# Mutating a minibinder against LolA

The target is the outer membrane lipoprotein carrier protein LolA from Bdellovibrionales.

Target sequence: MIFSVIFWTMMGVAAPSDINIKNKKIAADILDVYSRAKFISAQIDKIDEKLTLGTRATGQGTIKYGTGRFFLSLSSDKKTELYFKDNKLTVVDYPDQDFDKNGVRKVIVSKSAPVFLQSLMDLFSNSKKFFREFSVVDTTHKDGVLTLQLKPKSKNLKSFKLVMNSKSRTIESVSFTDDVETQTTIIFKSVDLKKKISKSTFEYKIQKTDQVVTQ

Starting minibinder: GDREDLLEALFNLIFFLLFFDFDFEDGTIDFVFRFIQRAENASPGQLRKIIKEFEEEYQALRRRRRR

Here is the predicted structure of the unmutated complex.
Amino acid sequence: MIFSVIFWTMMGVAAPSDINIKNKKIAADILDVYSRAKFISAQIDKIDEKLTLGTRATGQGTIKYGTGRFFLSLSSDKKTELYFKDNKLTVVDYPDQDFDKNGVRKVIVSKSAPVFLQSLMDLFSNSKKFFREFSVVDTTHKDGVLTLQLKPKSKNLKSFKLVMNSKSRTIESVSFTDDVETQTTIIFKSVDLKKKISKSTFEYKIQKTDQVVTQ
Amino acid sequence: GDREDLLEALFNLIFFLLFFDFDFEDGTIDFVFRFIQRAENASPGQLRKIIKEFEEEYQALRRRRRR
Repeated sequence: MIFSVIFWTMMGVAAPSDINIKNKKIAADILDVYSRAKFISAQIDKIDEKLTLGTRATGQGTIKYGTGRFFLSLSSDKKTELYFKDNKLTVVDYPDQDFDKNGVRKVIVSKSAPVFLQSLMDLFSNSKKFFREFSVVDTTHKDGVLTLQLKPKSKNLKSFKLVMNSKSRTIESVSFTDDVETQTTIIFKSVDLKKKISKSTFEYKIQKTDQVVTQ
Repeated sequence: GDREDLLEALFNLIFFLLFFDFDFEDGTIDFVFRFIQRAENASPGQLRKIIKEFEEEYQALRRRRRR
């Protein structure tokens, strides 16, 4: 319980916990729009910030989602792709062709989804499960911007922040903070909830020239 | 089993690095590959050592890059 709870109670306004319950319900209603969609395609920016130094790095990419299937493409100086289907994760790291023209793709295959990937998929498909794994610590709702501060049950993350537009009923961003005070933010620049996504989008075909490791 | 739980812990650390941190030096992916390869047939005791070594090397790498 934080200092602001005492302040609001003494002033005769609703306790922050009551406001948080209301705002969580608004967030869940917005997430229901996403969970009803068969496919989700989004253009994104990824921003990595070192909070103590104020330094910042950016990349851009695409997320594509269908029930139990996930694709992520991220580009900056290098390209990385993530494919998830049938409980199999494939991460593909592309070589920098300008520097290493003989470079090969490096591919990691795993039989399980990492907890953070499962959490992102739950955000799109099962908000009740998402909120069982992430506790609402605090919320704000100001000028159509709804922000939820969340505490993960997972030890891999220190915090999770969900920013939504309550007027357009959309997710604006998600942010993660790790144990060295690095914050990673995914900004959803555009979202399509209707366009069909081909099955091949979620599959990576391993090539003979790939350097592959498997779990 | 104990082995499967330790493998999951290691891969959560690895995929957290790969998914949320793009600022890799050229050798970082090779570093990750070597740890995955070591883990492939490792016993639970070997996996605890591998996880400890990965955490130590990764934190040292992150500290140097964050300067």

Every structure here is computed, as is every verdict on whether a mutation strengthens, weakens or preserves binding; none is measured.

## D to R at position 21

As far as predicted binding to LolA goes, D to R at position 21 is detrimental. This reverses a charge in the binder's first helix. Neither the starting design nor the mutant settles into a reliable pose, so there are no contacts to explain the drop. The starting design remains the parent.

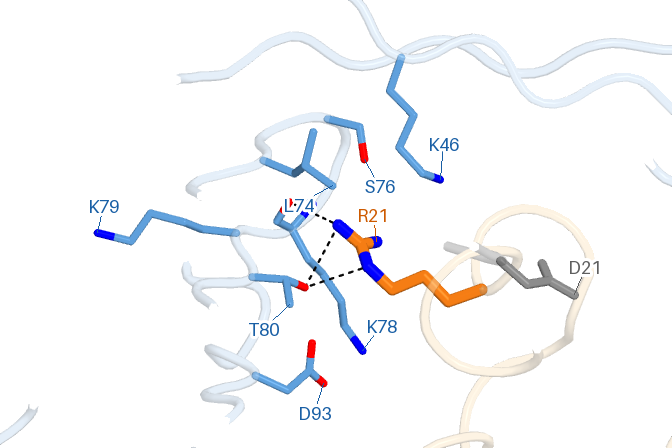
D to R at position 21 with target K46, K78 and D93; the old side chain is gray, the new one orange and the target's residues blue. Dashes in these pictures mark polar contacts in a single prediction; only those that persist from model to model count as bonds in the text.

## F to L at position 22, F to R at position 33

With F to L at position 22 and F to R at position 33, predicted binding deteriorates relative to the parent. The binder loses an aromatic ring in the loop after its first helix and swaps another for a charge in its second helix. Its placement is still uncertain, and neither mutation can be singled out. Both are dropped.

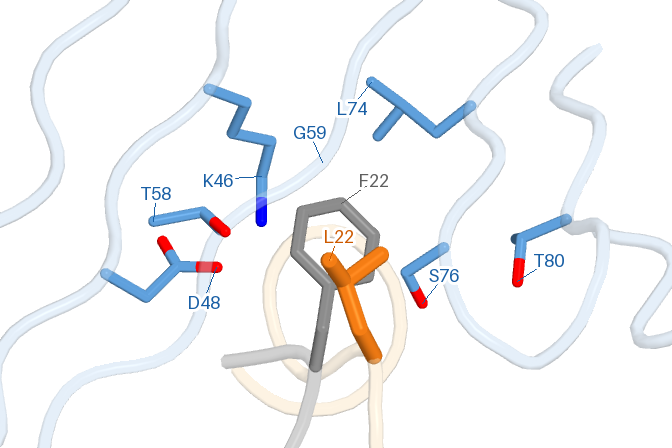
F to L at position 22, shown with target K46, L74 and T80.

## D to R at position 26, I to M at position 29, F to M at position 33

Given D to R at position 26, I to M at position 29 and F to M at position 33, the model expects improved binding. A credible pose now appears. The binder's loop residue R26 lies against target F99. In the second helix, M29 rests on target V91, D93, K106 and I108, and M33 on target K106, I108, Q211 and V213.

Methionine is greasy and flexible, which plausibly suits a strand surface that mixes branched hydrophobic residues with polar ones. The mutations share the credit, and this design becomes the parent.

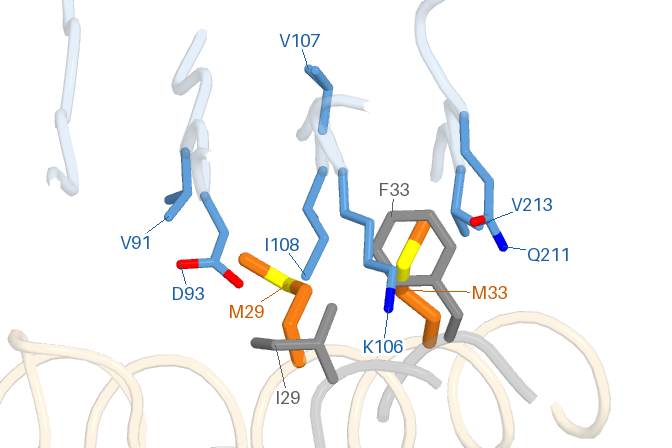
F to M at position 33 and I to M at position 29, with target V91, K106, I108 and V213.

## F to I at position 11, F to L at position 22, R to P at position 65

For predicted binding, the combination of F to I at position 11, F to L at position 22 and R to P at position 65 is about neutral. In the first helix, I11 meets target Q215 just as F11 does. The binder's F22 sits against target K46, L72, L74, T80 and L82, whereas L22 shifts toward D48, A57 and T58 while keeping K46. Its backbone hydrogen bond moves from target T80 to D48. Tail position 65 only grazes LolA either way.

Binder D23 gains a salt bridge to target K50, but binder F24 leaves target T80 and V91. Gains and losses may simply cancel, and the parent stays.

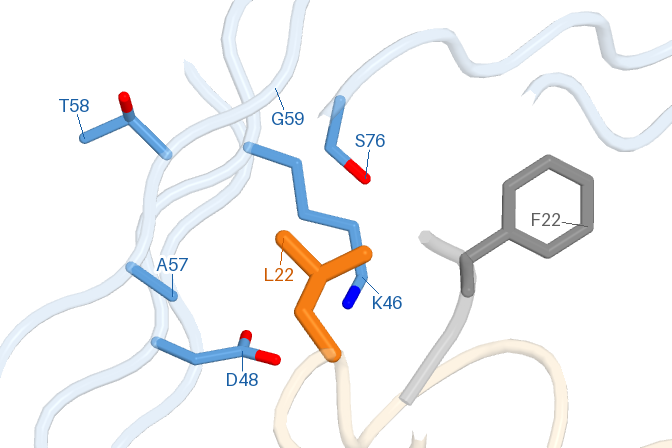
F to L at position 22, with the old binder laid onto the new pose beside target K46, D48, A57 and T58.

## F to L at position 22, Q to R at position 37, R to W at position 66

Next come F to L at position 22, Q to R at position 37 and R to W at position 66, and against the parent, computed binding improves. Binder L22 keeps only target T80 from the wider patch that F22 covers. In the second helix, R37 leans on target V213 as Q37 does.

The conspicuous change is in the tail. R66 hardly reaches target K50, but W66 spreads over D48, E49, K50, T55, R56, A57 and T182. A broad indole ring can cover the carbon portions of polar side chains, so it is a likely contributor, although it is not tested alone. All three mutations carry forward.

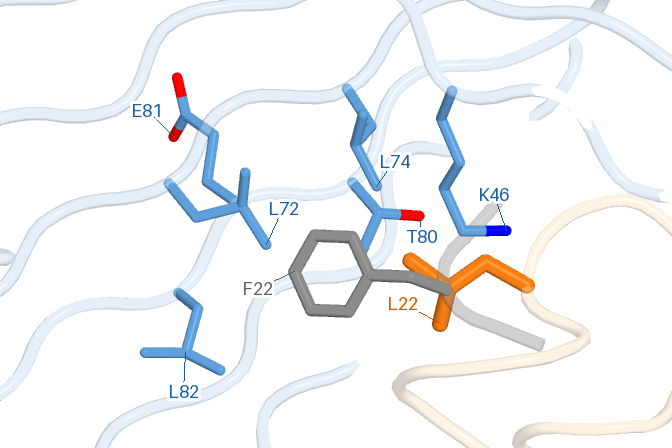
F to L at position 22, shown with target L72, L74, T80 and L82.

## R to L at position 26

Given R to L at position 26, expected binding is diminished. The binder's arginine lies on target F99, while the leucine loses that contact and merely brushes target K78. Binder W66 also slips off target R56 and A57. Arginine's reach and flat, charged end probably suit the aromatic ring better than a short hydrocarbon branch does. R26 stays.

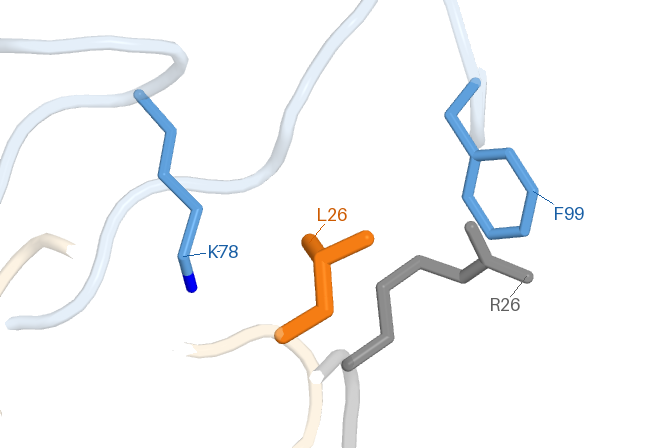
R to L at position 26, with target K78 and F99.

## F to L at position 11, L to Q at position 18

In the prediction, F to L at position 11 with L to Q at position 18 is strongly detrimental. The mutant has no dependable pose. In the parent, binder F11 nestles among target L89, S110, P114 and Q215, and binder L18 lightly touches target V91 and I108.

Shrinking one side chain and making the other polar probably weakens the first helix's hydrophobic face. Since isoleucine at 11 is tolerated in an earlier combination, losing the ring may not be the whole explanation. Neither mutation is kept.

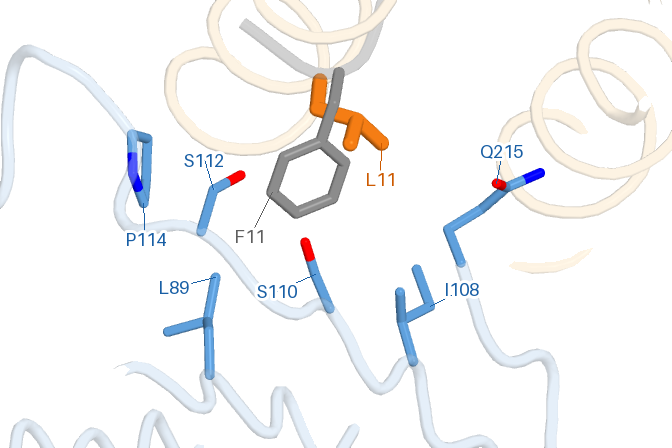
F to L at position 11, with target L89, S110, P114 and Q215.

## F to L at position 19, E to Q at position 40

With F to L at position 19 and E to Q at position 40, modelled binding improves over the parent. In the first helix, F19 contacts target L72, F116, L120 and I186. The smaller L19 keeps F116, adds F176 and makes a backbone hydrogen bond to target K46.

In the second helix, E40 has no stable partner, whereas Q40 hydrogen bonds to the backbone of target T214. An amide can donate a hydrogen bond, which a charged carboxylate cannot. Either mutation could account for the gain, and both enter the parent.

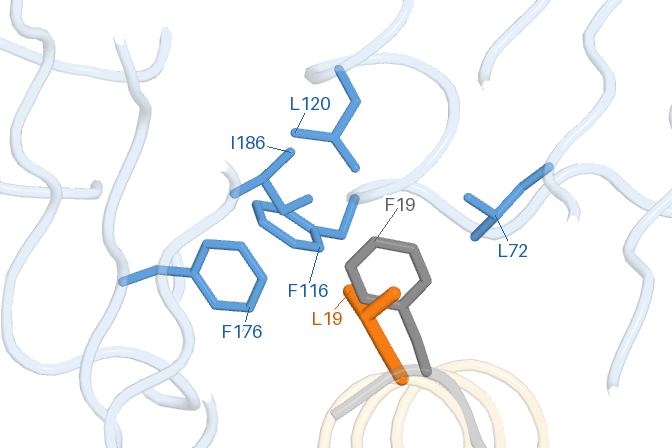
F to L at position 19, with target L72, F116, L120 and F176.

## D to P at position 23

Given D to P at position 23, the model expects greatly improved binding. The binder's loop aspartate forms a salt bridge with target K46, but also sits close to the like-charged target D48. Proline gives up the bridge and escapes the repulsion. It keeps the contact with target L74, adds S75, and makes its backbone hydrogen bond to K78 instead of S76.

Nearby, binder L22 switches its backbone hydrogen bond from target K78 to K46, and binder R26 gains a salt bridge to target D77. Binder F11 also reaches target I108. Proline probably holds the loop in a useful shape as well as removing an awkward charge, so a salt bridge can be worth giving up. This is the new parent.

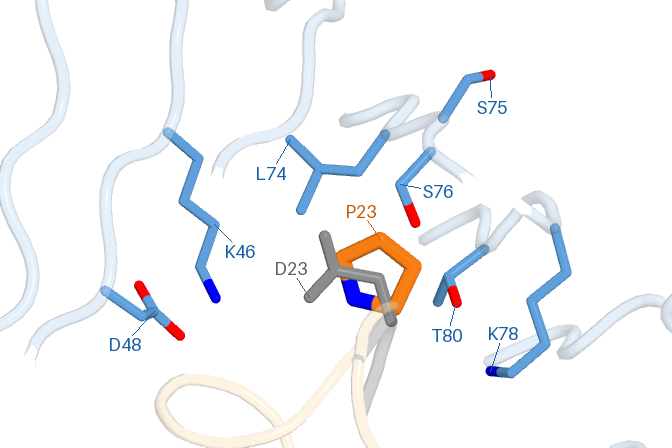
D to P at position 23, with target K46, D48, L74, S75 and K78.

## F to Y at position 15, F to N at position 20, D to M at position 30

Where predicted binding is concerned, F to Y at position 15, F to N at position 20 and D to M at position 30 are together severely detrimental. The binder can no longer be placed reliably.

In the parent's first helix, F15 sits among target L82, L89, P114, F116 and L117, and F20 against target L157, F176, D178, T182 and T184. In its second helix, D30 forms a salt bridge with target K106. The mutations put a hydroxyl into a greasy patch, remove a ring and erase a charge pair. Any of these could be costly, and none is retained.

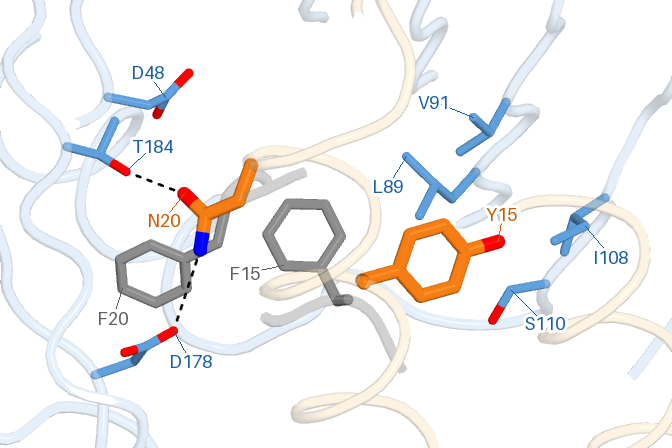
F to Y at position 15 and F to N at position 20, with target L89, V91, D178 and T184.

## N to G at position 12, L to V at position 19, R to M at position 62

After N to G at position 12, L to V at position 19 and R to M at position 62, predicted binding deteriorates sharply. Binder N12 rests on target V115 and hydrogen bonds to its backbone; glycine does neither, and also tends to loosen a helix. In the third helix, R62 pairs with target D178 and lies along V180 and T182, while methionine finds no lasting contact.

Binder V19 preserves the contacts with target K46 and F116 and adds F176. Suspicion therefore falls more on positions 12 and 62, without proof. The parent is unchanged.

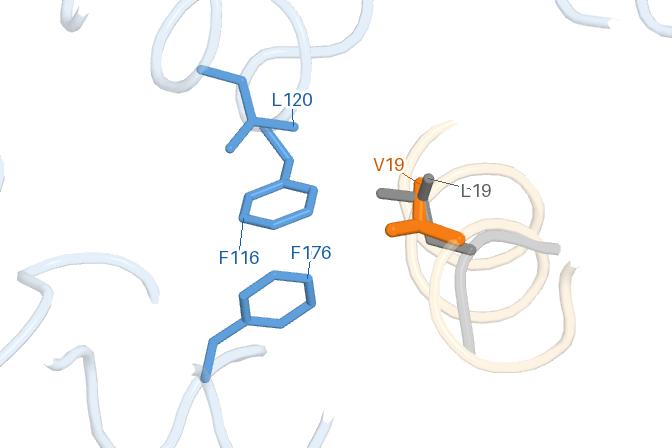
L to V at position 19, with target F116, L120 and F176.

## F to M at position 15, F to N at position 20

Given F to M at position 15 and F to N at position 20, expected binding is greatly diminished. Binder M15 holds on to target L89, P114 and F116 but loses L82 and L117. Binder N20 hydrogen bonds to target D178 and T184, and through its backbone to K46, but abandons the ring's contacts with L157 and F176.

The new hydrogen bonds apparently do not repay the lost hydrophobic burial, perhaps because those polar groups already bond well to water. Both phenylalanines stay.

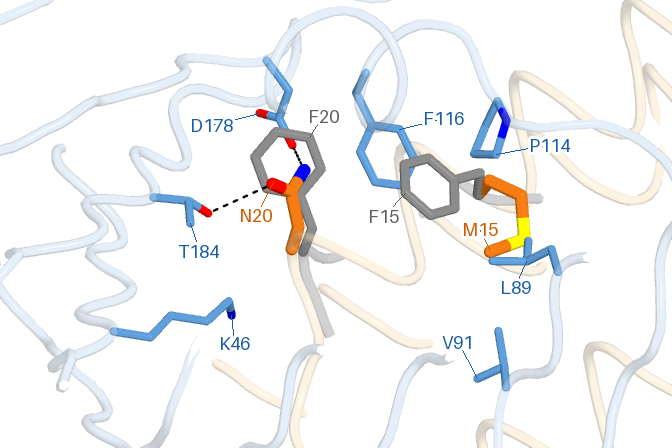
F to N at position 20 and F to M at position 15, with target L89, F116, D178 and T184.

## P to N at position 23, M to W at position 33, Y to W at position 58

As far as computed binding goes, P to N at position 23, M to W at position 33 and Y to W at position 58 make a strongly detrimental set. Binder N23 hydrogen bonds to target L74, S76 and T80, but lacks proline's rigidity. W33 keeps methionine's partners and adds target V107 and V212. In the third helix, Y58 only skims target D178, and W58 has no steady partner.

Meanwhile, binder F11 loses target L89 and P114, and binder N12 no longer rests on target V115. Local gains may come at the expense of seating the first helix, though the responsible mutation is unclear. The set is discarded.

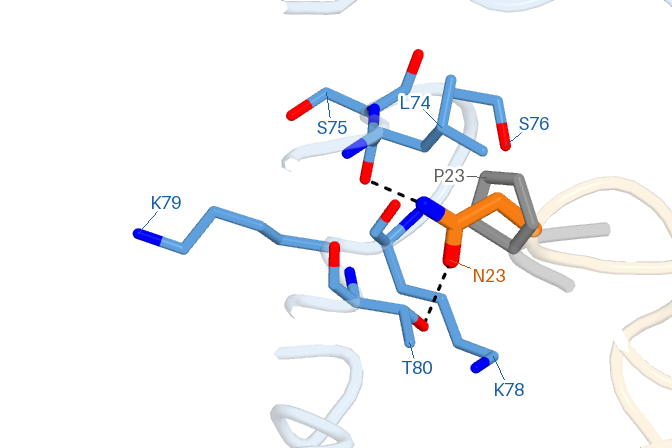
P to N at position 23, with target L74, S76, K78 and T80.

## F to T at position 11, R to H at position 62

With F to T at position 11 and R to H at position 62, modelled binding falls far below the parent's. Binder T11 touches target S112 and hydrogen bonds to Q215, but leaves L89, I108, S110 and P114. Binder H62 hydrogen bonds to target T182, yet loses V180 and the salt bridge to D178.

Threonine seems too small and polar for its patch, and histidine is shorter than arginine and mostly uncharged. Their separate costs are unknown, and neither carries forward.

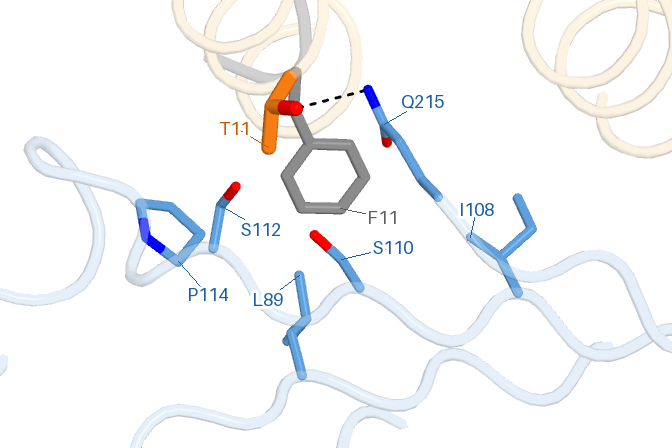
F to T at position 11, with target L89, I108, P114 and Q215.

## N to K at position 12, L to Y at position 19, F to T at position 24

Given N to K at position 12, L to Y at position 19 and F to T at position 24, the model expects much weaker binding. Binder K12 loses the hydrogen bond to target V115 and just grazes S112 and A113. Y19 contacts target F116 and F176, but its backbone no longer bonds to K46.

In the loop, F24 covers target D48, A57, T58, G59 and S76, whereas T24 hydrogen bonds to target T80 and D93. Binder F11 also loses much of its patch, suggesting a wider disturbance that no single mutation can be blamed for. The parent stands.

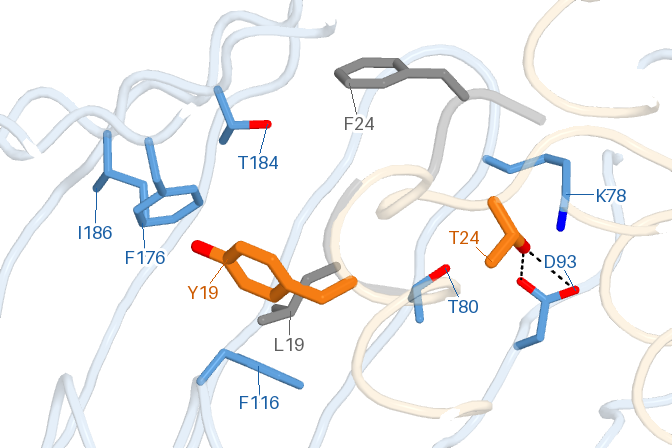
L to Y at position 19 and F to T at position 24, with target T80, D93, F116 and F176.

## F to I at position 20

For predicted binding, F to I at position 20 is detrimental. Isoleucine keeps target F176 and gains a backbone hydrogen bond to K46, but loses L157, D178, T182 and T184. Binder R26 also loses its bridge to target D77. As with asparagine, the smaller side chain fails to span the site, suggesting that ring size and shape matter beyond hydrophobicity. F20 stays.

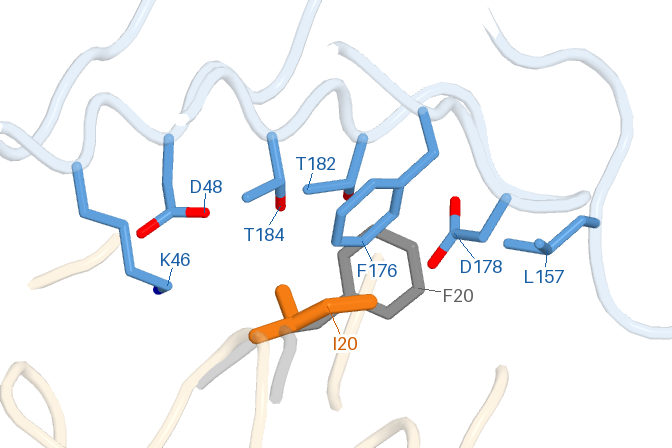
F to I at position 20, with target L157, F176, D178 and T184.

## What LolA wants from a binder

The best design is the one produced by D to P at position 23. It also carries L19, L22, R26, M29, M33, R37, Q40 and W66, and has a confidently modelled interface and far better predicted binding than the start.

Final sequence: GDREDLLEALFNLIFFLLLFDLPFERGTMDFVMRFIRRAQNASPGQLRKIIKEFEEEYQALRRRRWR

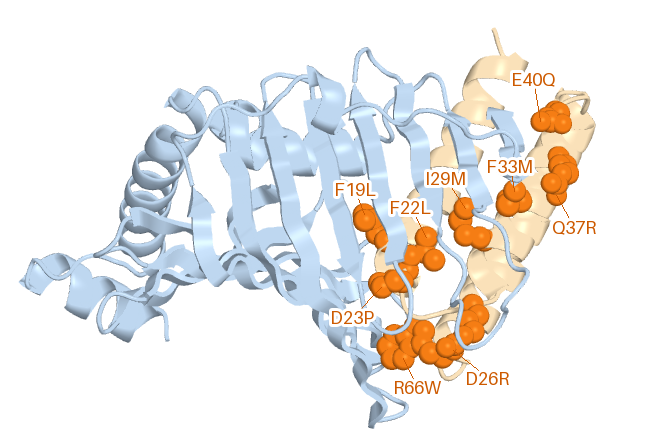
The whole final complex, with the target pale blue, the binder pale orange and side chains that differ from the start as orange spheres.

The predictions favor a hydrophobic first helix, with binder F11 and F15 around target L89 and P114, L19 against target F116, and F20 against target L157 and F176. In the following loop, they favor a rigid, uncharged P23 by target L74, and a long, positive R26 by target F99, D77 and D96. Positions 20, 23 and 26 have the clearest support, since each is mutated alone.

Grouped mutations point to a ring at binder position 24, flexible methionines at 29 and 33 over target I108, and tryptophan at 66 across target D48 to K50 and T55 to A57. The favored polar residues have specific partners: binder N12 and Q40 bond to the backbones of target V115 and T214, while binder D30 and R62 pair with target K106 and D178.

The predictions argue against an acid beside target D48, against stripping those polar pairings, and against trading well-seated rings for small polar side chains, even when new hydrogen bonds appear.